Reshaping a nanobody against a Burkholderia protein

The target is a peptidase inhibitor I78 family protein from Burkholderia ubonensis.

Target sequence: MLKFLTPLILAAASTLAHAQPTEAAALPTLDQCTSFSQTLLNAPYGDDIAAKAKEHKLTVRVVSRDKQRFPVTMDYRTDRVNLHIKDGRVDKALCG

Starting nanobody, numbered sequentially along the chain: QVQLVESGGGLVQPGGSLRLSCAASGFTIDLYFMIWVRQAPGKGPEWIAYIWDDIPGPRDDSTKGRFTISRDNAKNTLYLQMTSLKPEDTALYYCARGVGPTPRYDYRGPGTQVTVSS

A model of the two together, with the target as the first chain:
């Protein structure tokens, strides 16, 4: 007899929607990008890093690996994390 | 909070040299685009040098070859080495934290006066 209460509780799962991505549609600031970039230090470099950045509306690019610097665009962006990789891990990260 | 404080200005003779310093606190300068700007009396601000990711950028002005930007990340300090100073280099010099490829910034210091005079 309580099966109807369970669907009502699931319908009240609108708590999933409260204050979530729809209200945080603004682009990240330079400080937000910088703060996120520092969470990547020492992490193994892999596809999960780009996915984590995308959740924060950021892109990533690798600018060096084991002291070999790659040719990249010379533009400056406040929503892009530049990664220096050493021994398969993020050695330095900065926005730009 | 974010603070930038310049020093090293003063009175200097033409042909002389000065090194300006910009001590940063509240953020790590290694992670940001940093610039030196000067403003002479009655003139607009002039973006004279910048550095990002330890790569100094070019400038398109009369300071080519005379001014060198650098930084010491351990001291969280930005530098401007000036040589062959001329009277037209007389200005207020300040450092700033850049926010893009245009001459925009979100924080600047109060500046240090450089006066080049006989």

All structures and binding outcomes here are computer predictions, not measurements.

The first candidate changes the binder's Gly100 to Asp in CDR3, where glycine only grazes target Tyr76. Is it predicted to bind more strongly or more weakly than the starting nanobody? More weakly, so the start remains the working design. No reliable bound arrangement emerges, but this loop position may have little tolerance for added bulk or charge.

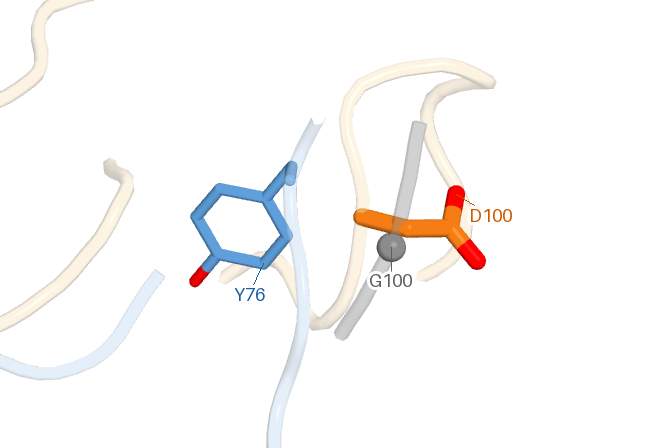
Gly100 to Asp beside target Tyr76, with the old residue in gray, the new one in orange and the target in blue. Each close-up shows one of several predicted models, with close polar atoms joined by dashes; a bond that most other predictions lack is treated as absent in the text.

Also in CDR3, Val99 lightly brushes target Leu30, Tyr76 and Thr78. Is predicted binding gained or reduced by changing Val99 to Ala? Neither; it is about the same, and valine stays. Alanine still brushes Leu30 and Thr78, suggesting that valine's extra methyl groups contribute little.

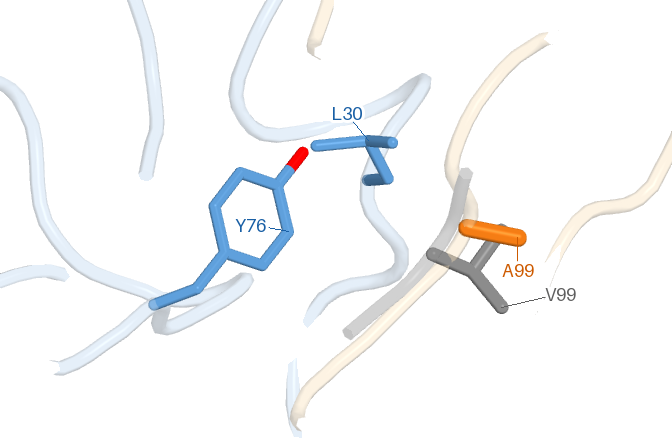
Val99 to Ala, with target Leu30 and Tyr76.

The binder's Asp30, in CDR1, skims target Lys92 and Leu94. Its Trp52, in CDR2, rests against target Tyr76, Asn82, Leu94 and Gly96 and hydrogen-bonds to the backbone of Cys95. What happens to binding with Asp30 to Ser and Trp52 to Met? It is predicted to deteriorate sharply, and the pair is dropped. The candidate cannot be placed on the target with confidence. Losing the broad ring and its hydrogen bond is a plausible cause, though the two replacements are not separated here.

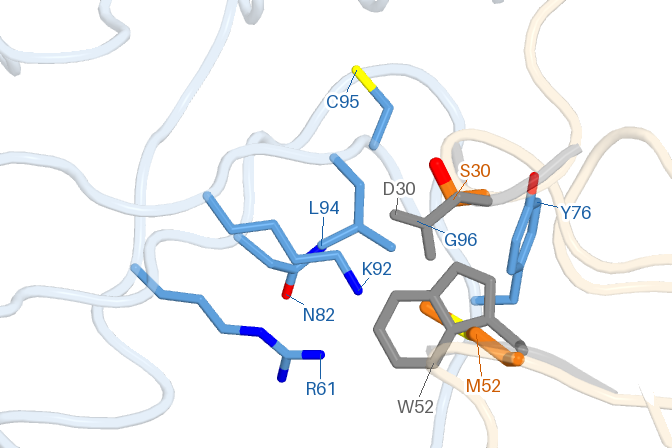
Trp52 to Met and Asp30 to Ser, overlaid on the earlier pose near target Tyr76, Asn82, Lys92, Leu94 and Cys95.

In CDR1, Tyr32 lies against target Leu30 and Thr34 and hydrogen-bonds to Asp31, while the binder's Phe33 meets target Tyr76. Is complex formation favored or disfavored by Tyr32 to Leu together with Phe33 to Asp? Strongly disfavored in the prediction, so neither is kept. No dependable pose results. Leucine cannot supply tyrosine's hydrogen bond, and aspartate brings charge to a nonpolar contact, so either could be responsible.

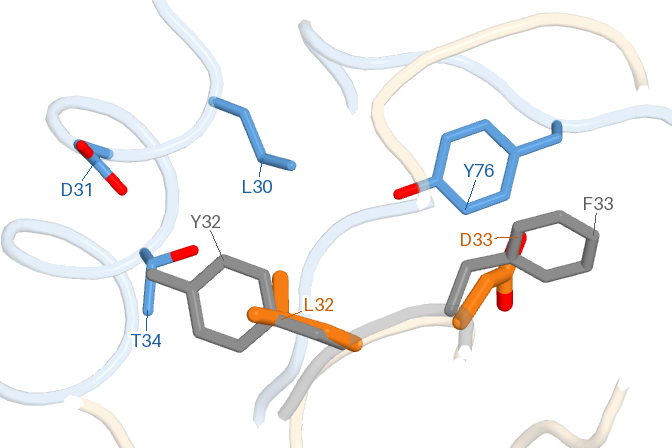
Tyr32 to Leu and Phe33 to Asp, overlaid on the earlier pose with target Leu30, Asp31, Thr34 and Tyr76.

The next candidate changes the binder's Asp30 to Gly, removing a side chain that skims target Lys92 and Leu94. Is it expected to be a stronger or weaker binder? Neither; it is about on par with the working design, which stands. Both faint contacts persist, so the acidic group appears dispensable.

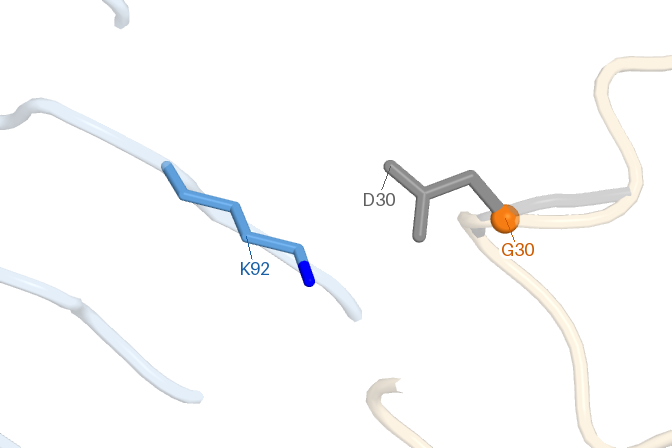
Asp30 to Gly, with target Lys92.

Leu31 in CDR1 sits against Thr34 and Gln38 in a helical part of the target, and the binder's Val99 brushes target Leu30, Tyr76 and Thr78. Is computed binding gained or reduced with Leu31 to Met and Val99 to Ile? Reduced, and both are set aside. There is no trustworthy structure to explain why. Flexible methionine might fit the helix less well, or isoleucine might crowd CDR3.

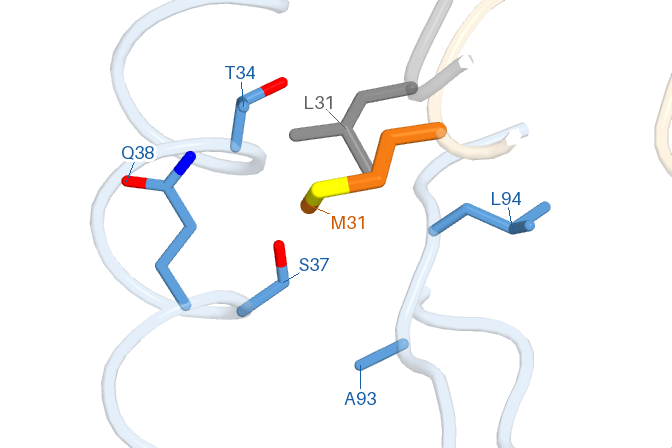
Leu31 to Met, with target residues including Thr34, Ser37 and Gln38.

The binder's Tyr32 engages target Leu30, Asp31 and Thr34, while its Gly100 grazes target Tyr76. What happens to binding when it carries Tyr32 to Thr and Gly100 to Val? Predicted binding falls steeply, leaving the working design as it is. The bound geometry is uncertain. Threonine is probably too short to stand in for tyrosine, and valine may strain a turn suited to glycine, but their shares of the loss are unknown.

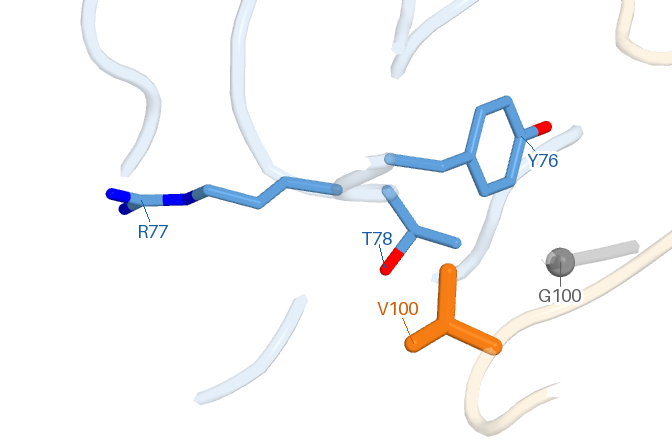
Gly100 to Val, with target Tyr76, Arg77 and Thr78.

Back in CDR1, Asp30 skims target Lys92 and Leu94, and Phe33 leans on target Tyr76. Is the modelled complex favored or disfavored by Asp30 to Ser with Phe33 to Asn? Neither to any clear degree, and the pair is not adopted. Serine skims Leu94 and asparagine still meets Tyr76. Elsewhere, binder Val99 settles against target Leu30, and framework Arg71 is no longer close to the like charge of target Lys92. Position 33 apparently can manage without a ring, although these other shifts could mask a cost.

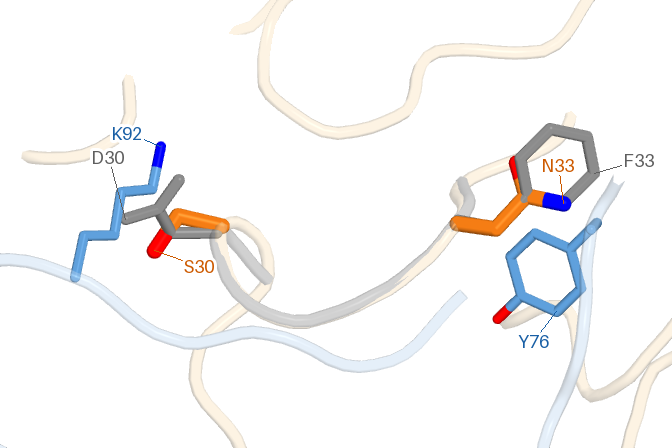
Phe33 to Asn and Asp30 to Ser, with target Tyr76 and Lys92.

Another candidate changes only Phe33 to Leu, at the same contact with target Tyr76. Is it a stronger or weaker binder? Stronger, by prediction, and it becomes the working design. Leucine lies against Tyr76 too, so the contacts alone do not explain the gain. A smaller nonpolar side chain may fit more comfortably beside the target's ring.

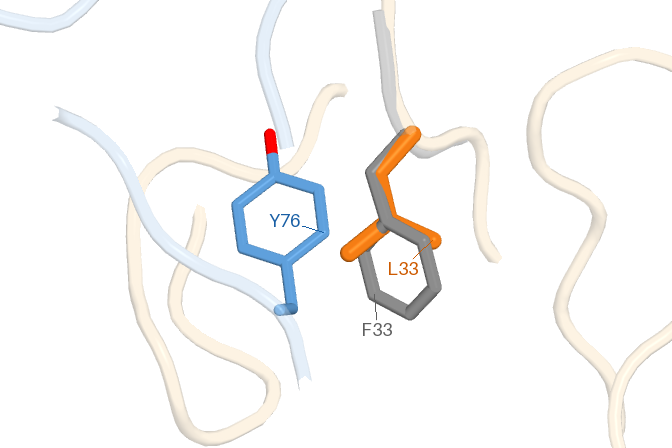
Phe33 to Leu, with target Tyr76.

Ile55 in CDR2 rests on target Arg69, and Gly98 in CDR3 just reaches target Leu30 and Tyr76. Is predicted binding gained or reduced with Ile55 to Asp and Gly98 to Tyr? Greatly reduced, so both are discarded. No convincing complex is found. Aspartate could in principle pair with arginine, but it gives up nonpolar surface, and tyrosine may not fit where glycine sits.

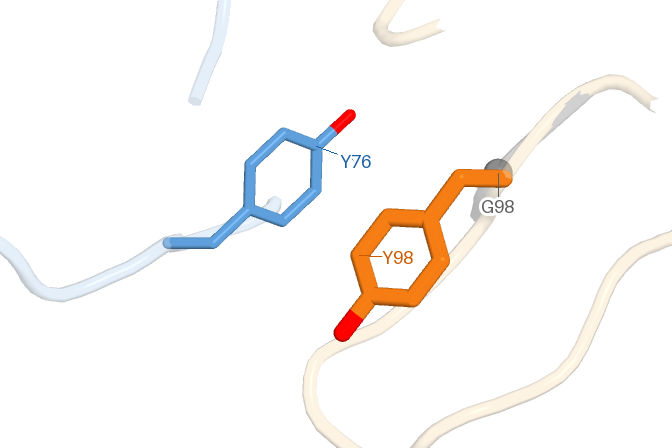
Gly98 to Tyr, with target Tyr76.

The working design's Leu33 lies against target Tyr76. What happens to binding on changing Leu33 to Tyr? It is expected to deteriorate, and leucine stays. Tyrosine keeps the Tyr76 contact, so the difference is presumably one of fit. Both aromatic residues tried here trail leucine, which suggests limited room.

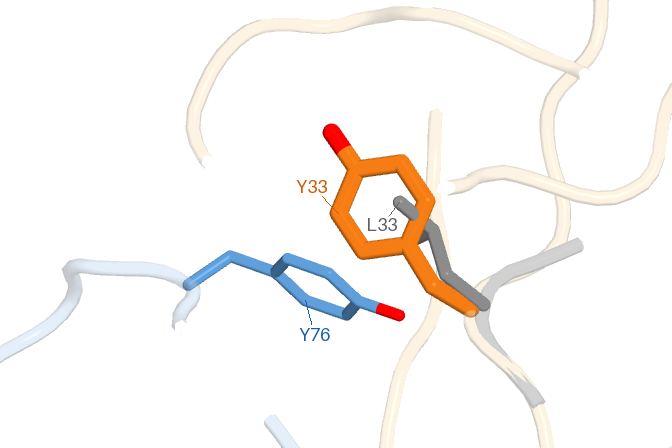
Leu33 to Tyr, with target Tyr76.

The binder's Trp52 spans target Tyr76, Asn82 and Leu94 through Gly96, while Arg97 in CDR3 forms a salt bridge with target Asp31. Is complex formation favored or disfavored by Trp52 to Ile plus Arg97 to Lys? Heavily disfavored in the model, and neither is carried forward. The pose is unresolved. Isoleucine lacks tryptophan's flat face and hydrogen-bond donor, while lysine keeps the charge with a shorter reach, so both could contribute.

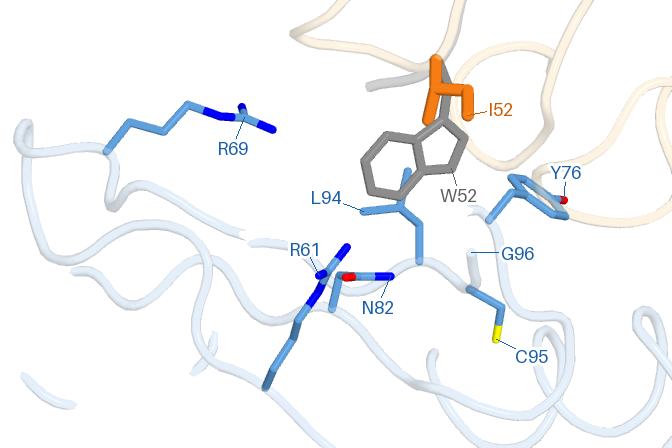
Trp52 to Ile, overlaid on the earlier pose near target Tyr76, Asn82, Leu94, Cys95 and Gly96.

Within CDR2, Trp52 covers that same patch and Ile55 rests on target Arg69. Is a candidate with Trp52 to Tyr and Ile55 to Trp predicted to be a stronger or weaker binder? Stronger, and both replacements join Leu33 in the working design. The nanobody shifts on the target. Tyr52 lies against Tyr76, Leu94, Cys95 and Gly96, keeps the hydrogen bond to the Cys95 backbone and adds one to Asn82. Trp55 settles on target Met74 and Asp75, binder Pro56 also meets Met74, and the salt bridge to target Arg69 passes from binder Asp53 to Asp54. The added hydrogen bond and wider coverage of the target loop probably help, but neither replacement can be credited alone.

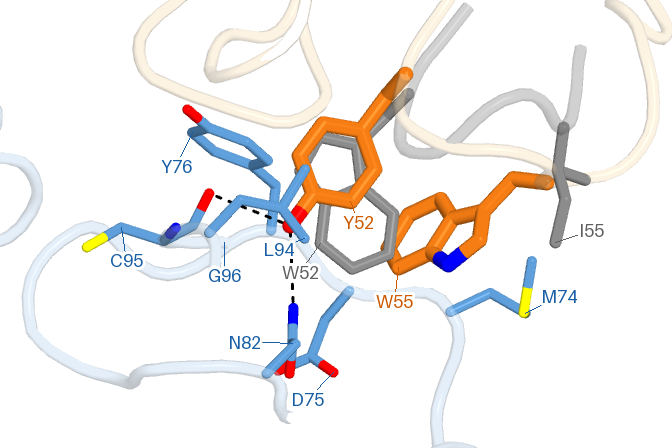
Trp52 to Tyr and Ile55 to Trp, with target residues including Met74, Asp75, Tyr76, Asn82 and Cys95.

The binder's Asp54 now pairs with target Arg69, and its Gly98 just reaches target Leu30 and Tyr76. Is modelled binding gained or reduced with Asp54 to Lys and Gly98 to Ser? Reduced by a wide margin, so the working design holds. Lysine finds no lasting partner and binder Pro56 leaves target Met74, while serine keeps glycine's faint contacts. Putting a positive charge near Arg69 seems the likelier cause, though serine may play a part.

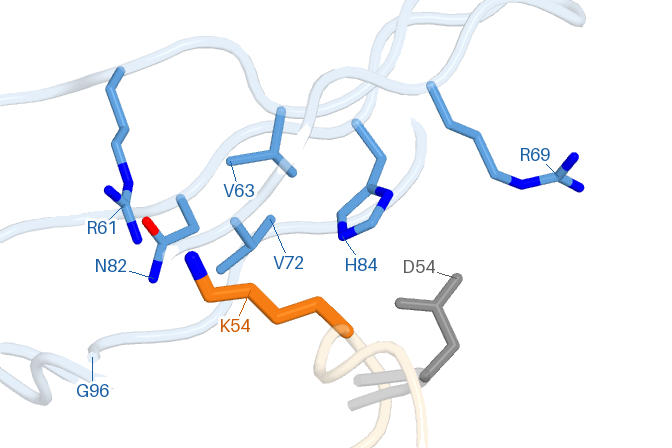
Asp54 to Lys, with target residues including Arg61, Arg69 and His84.

A single replacement, Asp54 to Gln, puts a neutral amide in place of the binder's partner for target Arg69. What happens to binding? It is predicted to deteriorate severely, and aspartate is retained. No reliable pose is available, but the loss needs no charge reversal, which suggests that the salt bridge itself matters.

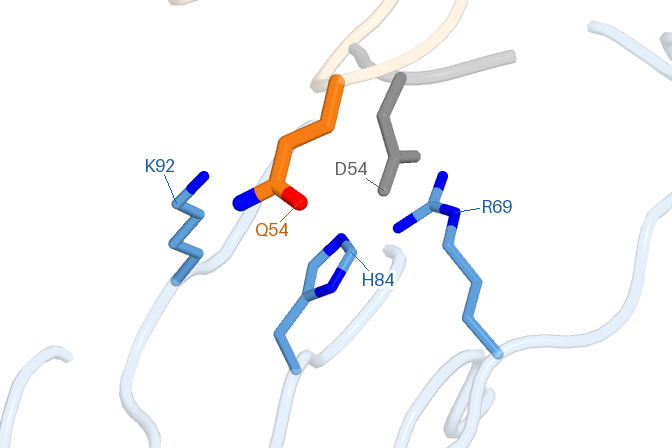
Asp54 to Gln, with target Arg69, His84 and Lys92.

The binder's Tyr52 lies among target Tyr76, Leu94 and Gly96 and hydrogen-bonds to Asn82 and the Cys95 backbone. Is the computed complex favored or disfavored by Tyr52 to His? Strongly disfavored, so tyrosine stays. Histidine keeps the backbone bond and most of the packing but loses the bond to Asn82. Binder Asp54 also parts from target Arg69, and Trp55 and Pro56 from target Met74. The longer tyrosine may help hold the rest of CDR2 in position.

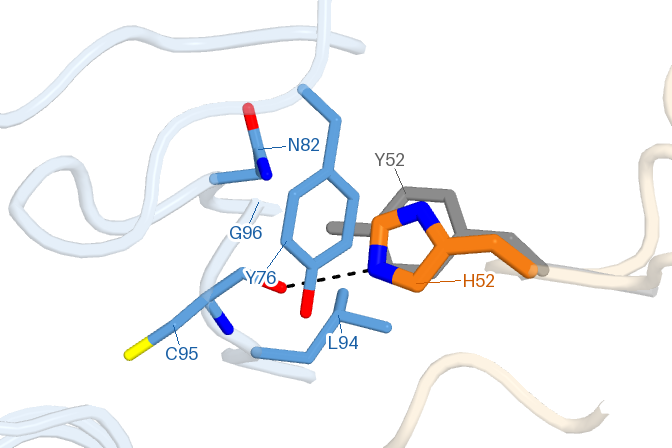
Tyr52 to His, with target Tyr76, Asn82, Leu94, Cys95 and Gly96.

The binder's Val99 still brushes target Leu30, Tyr76 and Thr78. Does Val99 to Ala, made in the present working design, give a stronger or weaker binder? A stronger one in the prediction, and alanine is adopted. It brushes the same residues, so its contacts offer no explanation. Since this replacement made little difference earlier, its value seems to depend on the surrounding changes, perhaps because the shifted pose suits a smaller side chain.

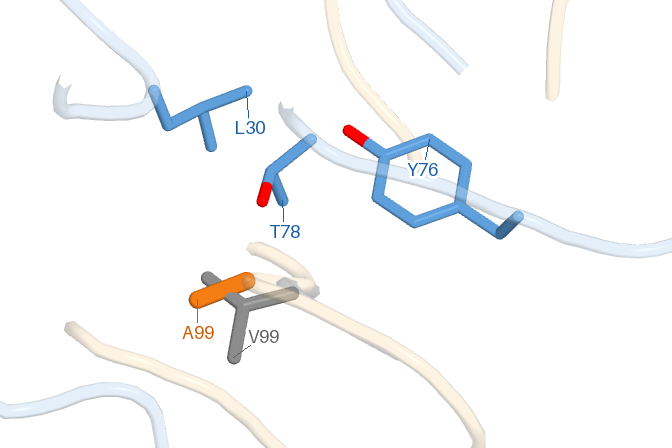
Val99 to Ala, with target Leu30, Tyr76 and Thr78.

Thr102 in CDR3 has no consistent contact with the target. Is predicted binding gained or reduced by changing Thr102 to Gly? Neither; it is essentially level, and threonine remains. Glycine finds no regular partner either, as would be expected for a position outside the interface.

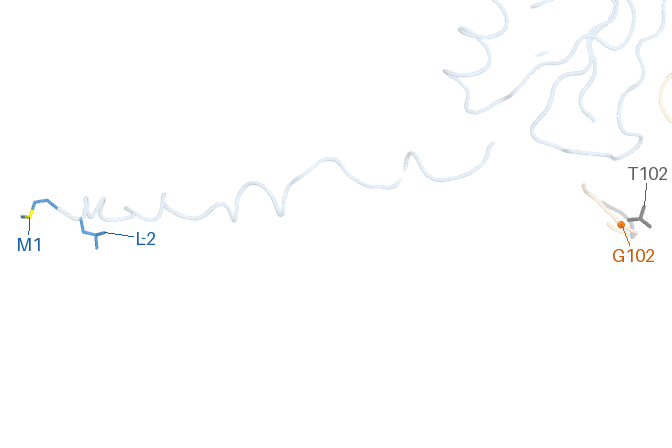
Thr102 to Gly, with target Met1 and Leu2.

The best design overall carries Phe33 to Leu, Trp52 to Tyr, Ile55 to Trp and Val99 to Ala. It is predicted to bind far better than the start, with a confidently modelled interface.

Final sequence: QVQLVESGGGLVQPGGSLRLSCAASGFTIDLYLMIWVRQAPGKGPEWIAYIYDDWPGPRDDSTKGRFTISRDNAKNTLYLQMTSLKPEDTALYYCARGAGPTPRYDYRGPGTQVTVSS

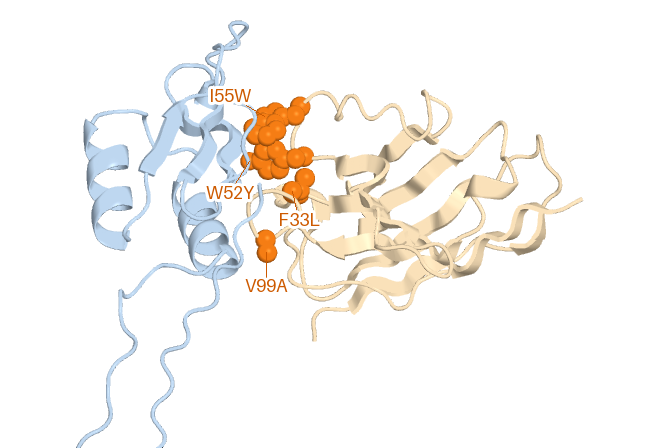
The final complex, with the target in pale blue, the binder in pale orange and the side chains that differ from the start as orange spheres.

Against this target, the predictions favor an interface centered on CDR2. Binder position 52 suits a large aromatic residue that can hydrogen-bond, with tyrosine reaching target Asn82 and Cys95 when accompanied by Trp55, which joins Pro56 on target Met74. Position 54 then favors aspartate opposite target Arg69. Binder Asp53, never varied, engages target His84, Lys92 and Leu94.

In CDR1, leucine is the preferred residue tried at position 33, against target Tyr76. Binder Leu31 and Tyr32 cover the target's helical surface, and Tyr32 and Arg97 both hold target Asp31. These look worth keeping, although they are only ever replaced alongside other residues. In CDR3, small residues are favored at positions 98 to 100, while binder positions 30 and 102 tolerate trimming to glycine.

The predictions argue against removing or reversing the charge at 54, placing histidine at 52, using phenylalanine or tyrosine at 33, or putting aspartate at 100. With less certainty, because the evidence comes from paired replacements, they also discourage losing the ring at 32 or 52 and adding bulk at 98 to 100.